# Nanobody variants against the Fe-S cluster assembly protein HesB

Target, HesB from Actinomycetes: MLQLTENATTIVRSISEQSQGAGLRLASNAEPDGALSAALVPTAEAEDQVIEQEGARVFLDQGAAAELDDKILDAGMDASGNVQFGISQQG

Starting nanobody, numbered sequentially along the chain: EVQLVESGGGLVQPGRSLTLSCAASGFTSGILSMGWYRQAPGKQRELVAAIEGGKPEGADSVKGRFTISRDNAKNSIYLQMNSLRPEDTALYYCAAFRDGDYLTLYWGQGTQVTVSS

A model of the two together, with the target as the first chain:
């Protein structure tokens, strides 16, 4: 199961706290080169894996759920409010 | 550097329509998704609509009234707002996910929409 750092949890929670079903969606389907796609979405798709950690919601399609099962999502915010995400291997 | 520039805001009467535009610059590729958020006075920022791979999704609060669309050739998105209500008054922000050196969520500066009550 994908794990979120404390920083990623805080940032993803702040994005979704106004909308009860909103969250960060990560998907591997529909991308031209098979890369992971990302979007802020108002709700999960029916077949998504839903990861909820301390109010942060992350939705993974089946391909992303398999690909990210052994990964950690990290995030940081710059002074302009832009957010950089990183994915690393779980130990 | 990636920049998002919103435009099209203004003062409108209830029941009328308005179209917002957001143009992305400082890059030529790697945009995965774009969307619109809004922040009303005294409230936190909320997702209004998003588009990923050409698939639009709208929040329940604006369902049936607002439509997001994207022009890939111009790296731009639009928000068609119909049947505007005073509660739609907010600063509207564009956001984009881009896969460059790092996956990054970018925010615009916002455009004000005011619906007179």
């Amino acid at each position: 199961m994908l794990q979120l750092t404390e920083n990623a949890t805080t940032i993803v929670r702040s994005i979704s706290e106004q909308s009860q079903g909103a969250g960060l969606r990560l998907a591997s389907n529909a991308e031209p080169d098979g890369a992971l796609s990302a979007a802020l979405v108002p709700t999960a798709e029916a077949e998504d894996q839903v990861i909820e950690q301390e109010g942060a919601r992350v939705f993974l399609d089946q391909g992303a759920a398999a690909e990210l099962d052994d990964k950690i999502l990290d995030a940081g915010m710059d002074a302009s409010g832009n957010v950089q995400f990183g994915i690393s291997q779980q130990g | 550097e990636v920049q998002l520039v919103e435009s099209g805001g203004g003062l409108v009467q209830p029941g009328r329509s308005l179209t917002l535009s957001c143009a992305a610059s400082g890059f030529t590729s790697g945009i995965l998704s774009m969307g619109w958020y809004r922040q009303a006075p005294g409230k936190q920022r909320e997702l209004v609509a998003a588009i990923e791979g050409g698939k639009p999704e709208g929040a329940d609060s604006v369902k049936g009234r607002f439509t997001i669309s994207r022009d890939n050739a111009k790296n731009s998105i639009y928000l068609q707002m119909n049947s505007l209500r005073p509660e739609d008054t907010a600063l509207y922000y564009c956001a984009a996910f881009r896969d460059g050196d790092y996956l990054t969520l970018y925010w615009g500066q916002g455009t004000q929409v005011t619906v007179s009550s």

All structures and binding changes here are computational predictions, not measurements.

1. The variant with binder mutations G58->V and L105->V is predicted to be strongly detrimental relative to the starting design, which remains the parent. In that parent, CDR3 residue L105 rests against target L40 and shares a backbone hydrogen bond with target V83, while G58 in CDR2 only grazes target P42. The variant cannot be placed reliably on the target. A shorter, branched valine may fit poorly at 105, but either mutation could be responsible.

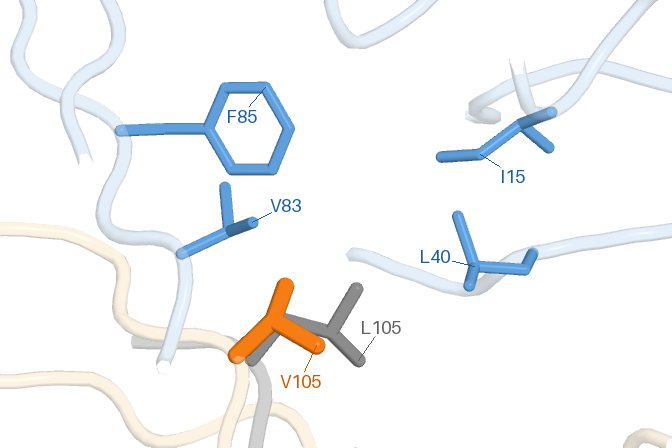
Binder L105->V, with the old side chain in gray, the new one in orange and target I15, L40, V83 and F85 in blue. Dashes in these pictures mark polar contacts in a single prediction; the text counts only contacts that most of the models share.

2. The binder bearing E57->N is predicted to engage the target about as tightly as the parent does. Binder E57, in CDR2, lies against target P42 and near the like charge of target E45. Asparagine keeps the proline contact, removes the charge and hydrogen-bonds to the backbone of target T43. This looks favorable, yet with other contacts gained and lost elsewhere it brings no clear benefit, and the parent is unchanged.

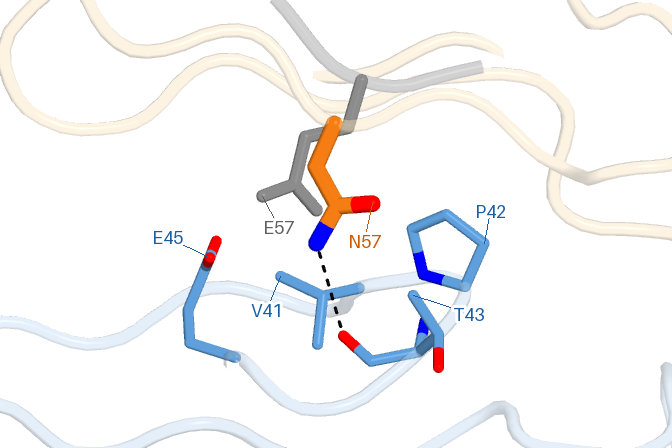
Binder E57->N beside target V41, P42, T43 and E45.

3. Computationally, the binder carrying L32->K and S33->T binds far less favorably than the parent, and both mutations are dropped. In the parent's CDR1, L32 touches target S37, while S33 hydrogen-bonds to the backbone of target A38 and sits against A39. The variant has no dependable bound model. A new charge or an extra methyl group may be hard to accommodate so close to the target strand, but this round cannot separate them.

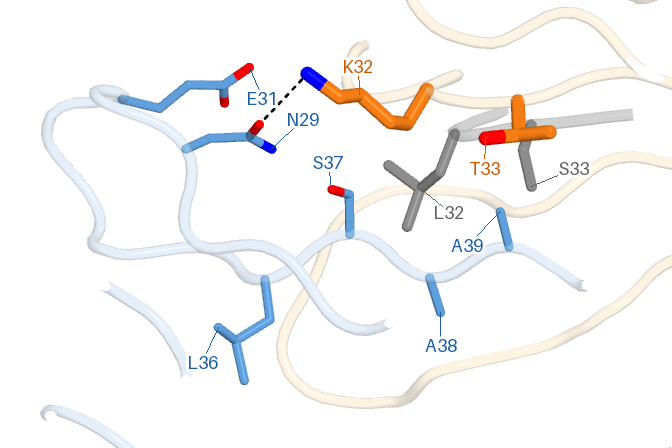
Binder L32->K and S33->T near target L36, S37, A38 and A39.

4. F97->V yields a binder expected to grip the target far less firmly than the parent, so F97 stays. This CDR3 ring covers a nonpolar patch formed by target L24, A38, A39, L40 and F85. Valine is also hydrophobic but may be too small to fill the space, an inference that cannot be checked because the variant's placement is uncertain.

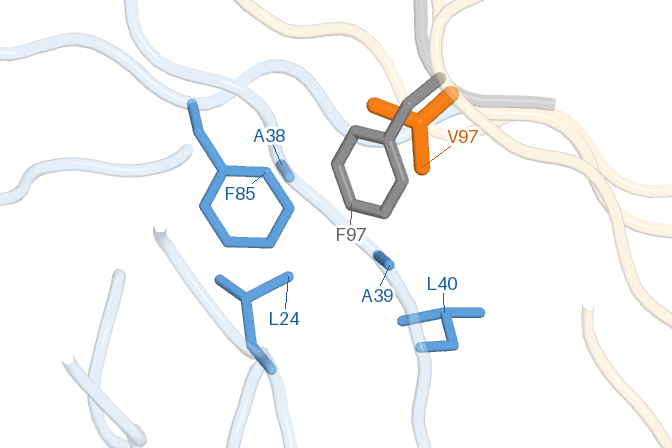
Binder F97->V with target L24, A38, A39, L40 and F85.

5. For the variant combining E57->N and L103->F, the computed verdict is beneficial, and it becomes the parent. Binder N57 again bonds to the backbone of target T43. In CDR3, F103 retains leucine's contacts with target A38 and F85, including the backbone hydrogen bond to F85, and also reaches target L36. Elsewhere, binder A50 meets target V41 and binder Y102 meets target G86. Since E57->N alone is neutral in round 2, the gain probably comes from the larger ring covering more hydrophobic surface, though the mutations may cooperate.

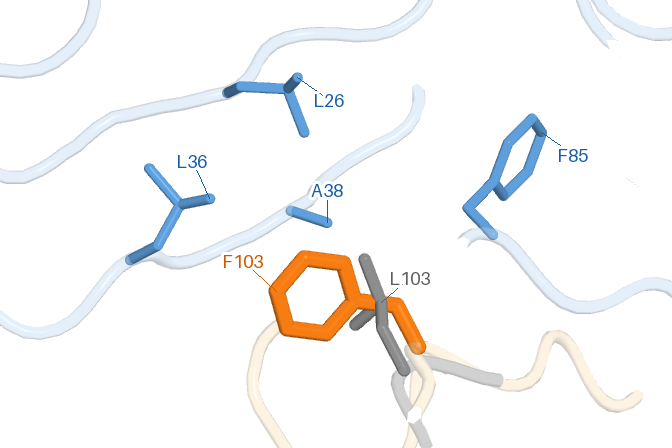
Binder L103->F among target L26, L36, A38 and F85.

6. The binder bearing E52->M is predicted to engage the target more tightly than the parent does, and is carried forward. In the parent, CDR2 residue E52 forms a salt bridge with target R25, hydrogen-bonds to target S37 and touches A39. Methionine gives up the polar bonds and lies across target R25, A27, S37, A38 and A39. This alanine-rich surface appears to suit a long, flexible, nonpolar side chain better than a charge that is costly to bury.

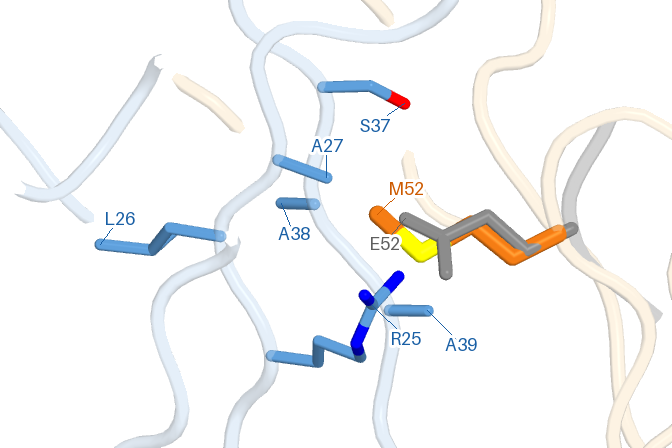
Binder E52->M with target R25, A27, S37, A38 and A39.

7. In the model, the binder carrying F103->Y and L105->N compares very unfavorably with the parent, which is retained. Binder Y103 still touches target A38 and F85 but exchanges L36 for I87. Binder N105 keeps the backbone bond to target V83 and loses the contact with target L40. Both mutations bring polar groups to hydrophobic surfaces, a plausible cause of the loss, although their shares are unknown. A new hydrogen bond from binder N57 to target E45 does not rescue the design.

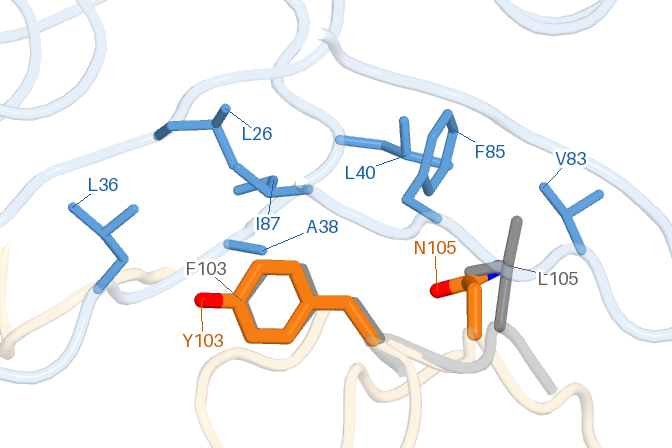
Binder F103->Y and L105->N with target L36, A38, L40, V83, F85 and I87.

8. F97->Y yields a binder whose predicted grip is much weaker than the parent's, and it is set aside. Tyrosine adds only a hydroxyl to the ring that meets target L24, A38, A39, L40 and F85. That group may crowd the patch or be buried without a hydrogen-bond partner, but there is no trustworthy complex in which to see either effect.

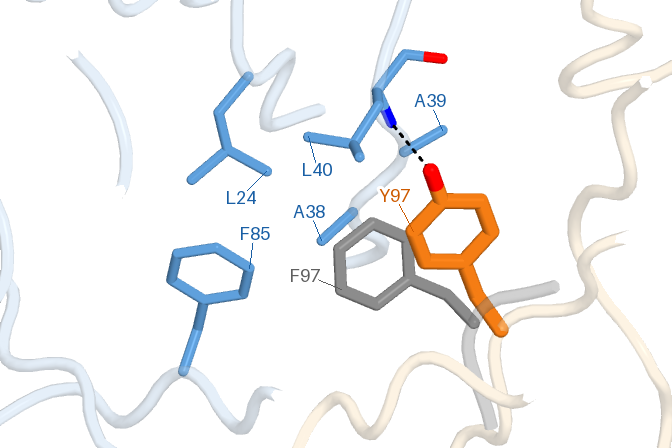
Binder F97->Y with target L24, A38, A39, L40 and F85.

9. The variant with F97->I and Y106->F is computed to be beneficial and becomes the parent. Binder I97 keeps target A38 and A39 but no longer reaches L24, L40 or F85. F106, also in CDR3, touches target N82 as tyrosine did, and binder L105 gains packing against target V83. These contacts do not readily explain the improvement, and neither mutation is tested alone. Given round 4, isoleucine may supply just enough of the bulk that valine lacks.

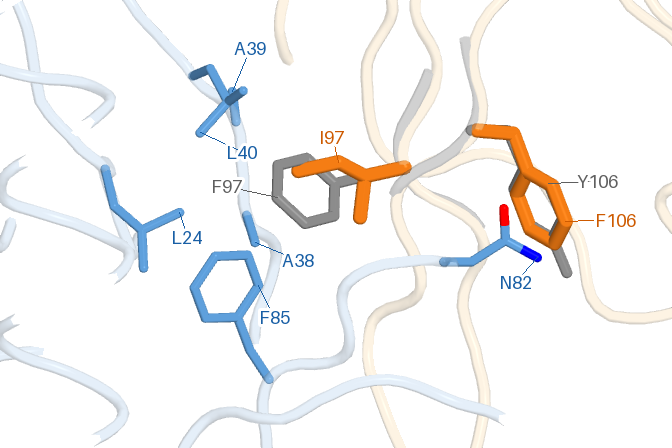
Binder F97->I and Y106->F with target L24, A38, A39, L40, N82 and F85.

10. The binder bearing K55->Y and Y102->W is expected to engage the target about as tightly as the parent does, and neither mutation is kept. Binder K55, in CDR2, forms a salt bridge with target E45, whereas tyrosine finds no lasting partner. In CDR3, W102 covers the same target residues as Y102: Q84, F85 and G86. Either the salt bridge contributes little or the larger ring offsets its loss.

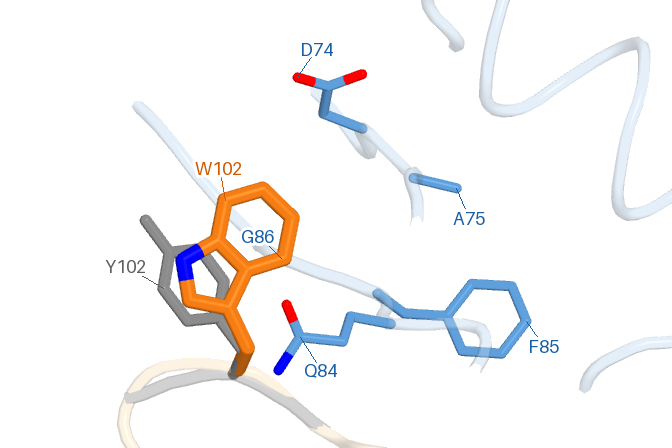
Binder Y102->W near target Q84, F85 and G86.

11. Computationally, the binder carrying K55->R and G58->F binds comparably to the parent, which stays in place. Arginine preserves the salt bridge with target E45, and binder F58 only brushes target P42 and T43. Binder N57 gains contact with target V41 as binder A59 loses target P42. The charge is conserved and the new ring covers little of the target, which may be why so little changes.

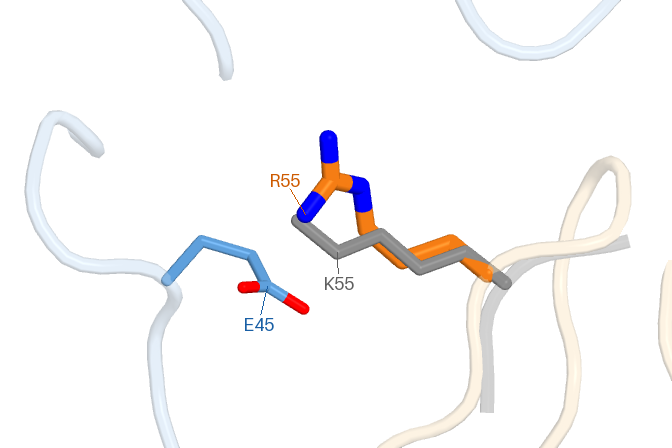
Binder K55->R beside target E45.

12. Together, S33->T and Y102->K yield a binder predicted to hold the target far less firmly than the parent, and both are discarded. Binder T33 keeps the hydrogen bond to the backbone of target A38 and adds packing there, but neighboring binder L32 loses target S37. Binder K102 retains only target Q84, giving up F85 and G86. Lost aromatic coverage at 102 and crowding at 33 are both plausible. S33->T also features in the large loss of round 3, but is not isolated in either round.

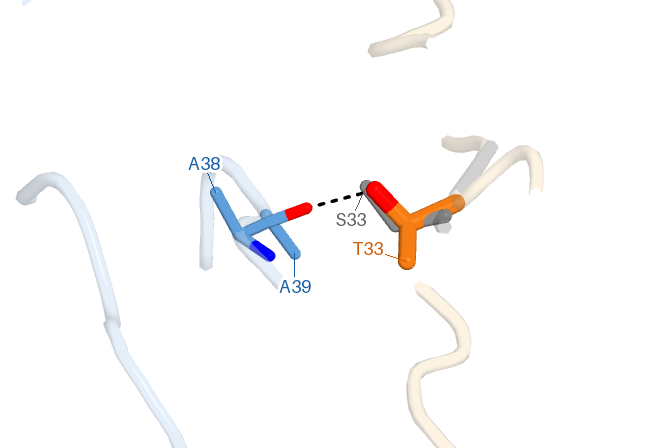
Binder S33->T beside target A38 and A39.

13. For the S33->Y variant, the predicted verdict is strongly detrimental, and the parent stands. Binder S33 sits close enough to the target strand to bond with the backbone of A38 and touch A39. A tyrosine ring probably cannot fit that gap or put its hydroxyl in the same place, although no reliable binding arrangement emerges to confirm this.

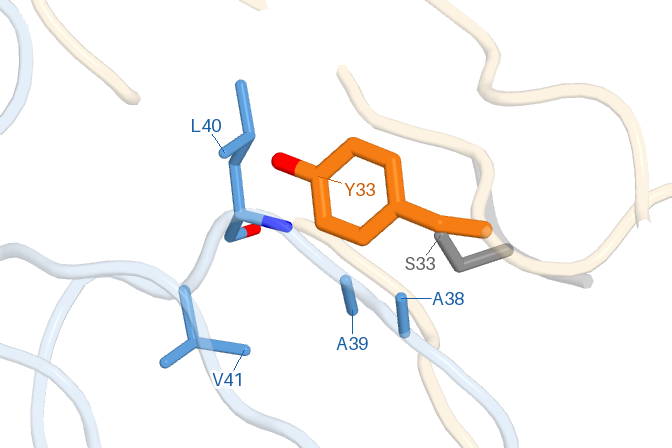
Binder S33->Y, laid onto the parent's pose, with target A38, A39, L40 and V41.

14. The binder bearing N57->W is modelled as engaging the target far less tightly than the parent does, so N57 is kept. That asparagine lies against target P42 and bonds to the backbone of target T43; how the tryptophan variant would sit is unresolved. Because glutamate lacks this bond and does about as well in round 2, excess bulk is a likelier explanation than loss of the bond.

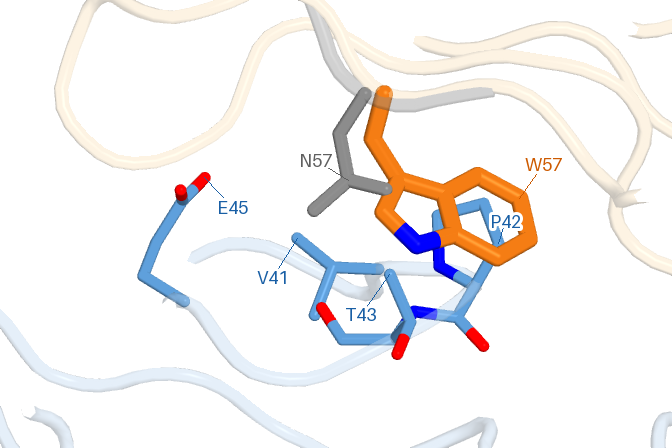
Binder N57->W, laid onto the parent's pose, with target V41, P42, T43 and E45.

15. By prediction, the binder carrying M52->A binds less favorably than the parent, and it is not adopted. Binder M52 spans target R25, A27, A30, S37, A38 and A39, while alanine scarcely reaches A39. Read with round 6, this suggests that methionine does more than remove a charge: its length lets it cover the surface.

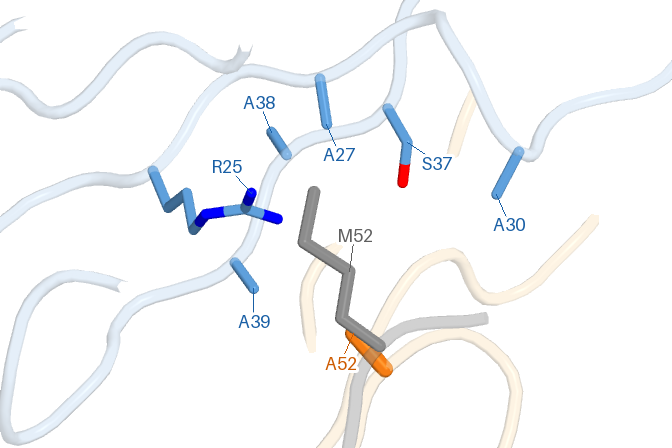
Binder M52->A with target R25, A27, A30, S37, A38 and A39.

16. F103->G yields a binder expected to grip the target much less firmly than the parent, so F103 remains. In the parent, its ring meets target L36 and A38 while its backbone pairs with target F85. The variant gives no convincing bound structure. Glycine removes the hydrophobic side chain and may also loosen the stretch of CDR3 that runs along the target strand.

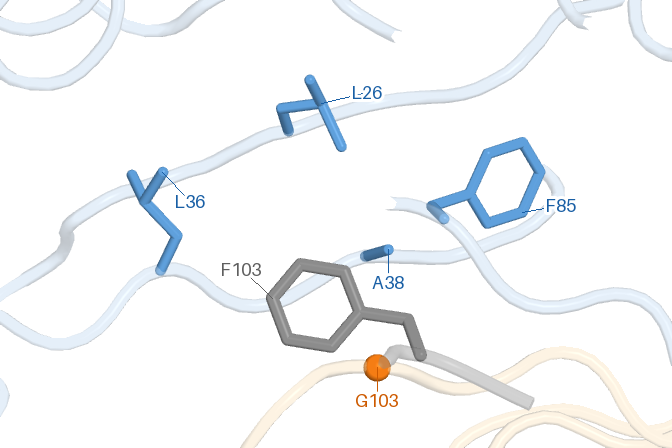
Binder F103->G among target L26, L36, A38 and F85.

17. For the variant with K55->E and F103->W, the computed verdict is inconsequential, and the parent is retained. Binder E55 loses the salt bridge with target E45 and makes no consistent contact. Binder W103 keeps the backbone bond to target F85 and spreads over target L26, L36, A38, F85 and I87. The site seems to have room for a larger ring. Its broader packing may offset the charge reversal, or both effects may be small.

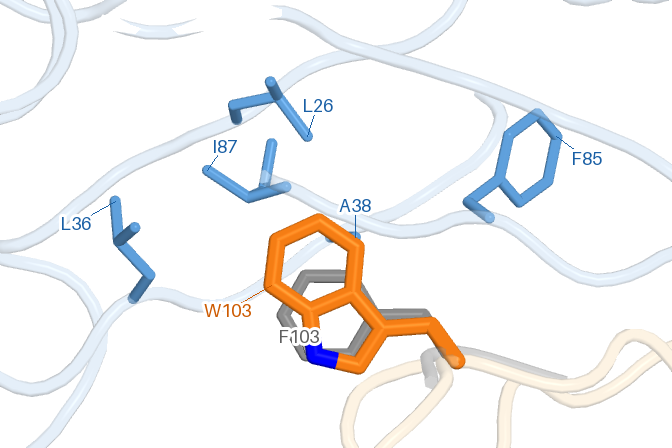
Binder F103->W among target L26, L36, A38, F85 and I87.

18. The binder bearing A59->L is predicted to engage the target less tightly than the parent does, and is dropped. Binder A59, in CDR2, sits against target P42. Leucine makes only glancing contact with target S19 and P42, and binder framework residue L47 loses its backbone hydrogen bond to target S19. The larger side chain may push this part of the interface apart.

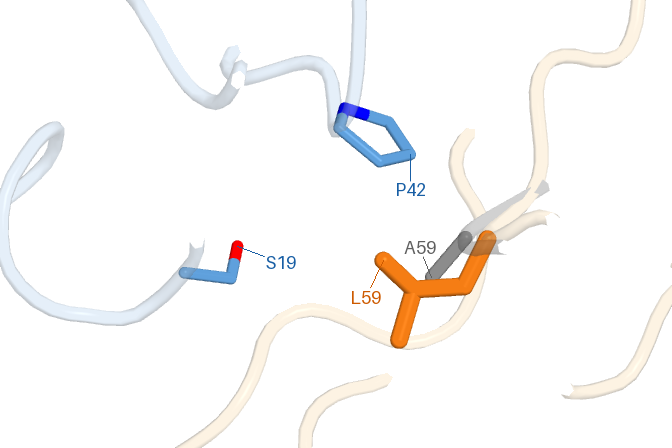
Binder A59->L near target S19 and P42.

The best design overall is the one from round 9, which carries E52->M, E57->N, F97->I, L103->F and Y106->F. It is predicted to bind far better than the starting nanobody, and its interface is modelled with confidence.

Final sequence: EVQLVESGGGLVQPGRSLTLSCAASGFTSGILSMGWYRQAPGKQRELVAAIMGGKPNGADSVKGRFTISRDNAKNSIYLQMNSLRPEDTALYYCAAIRDGDYFTLFWGQGTQVTVSS

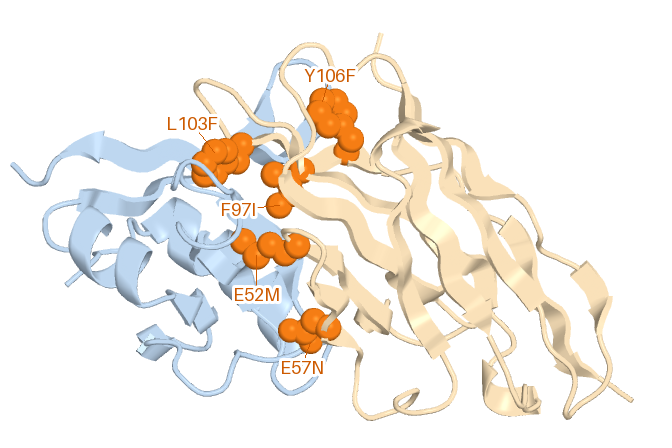
The whole final complex, with the target in pale blue, the binder in pale orange and side chains that differ from the start as orange spheres.

The predictions favor a binder that pairs its CDR3 backbone with target V83 and F85 and covers the target strand from L36 to L40 with nonpolar side chains. The clearest preferences are for a long hydrophobic residue at binder position 52, where methionine beats glutamate and alanine, and an aromatic one at 103, where phenylalanine serves well and tryptophan appears tolerated. Binder position 97 accepts phenylalanine, or isoleucine alongside F106, but neither valine nor tyrosine. Binder L105 and an aromatic residue at 102 look worth keeping, though that evidence comes only from paired mutations.

Around this core, the predictions favor modest side chains on the binder: serine at 33 to bond with the backbone of target A38, and asparagine at 57 and alanine at 59 beside target P42. Adjusting charge near target E45 shows no clear benefit. The changes to avoid are added bulk at binder positions 33, 57 and 59, truncation at 52 or 103, and polar groups on the hydrophobic surface under 97 and probably under 103 and 105.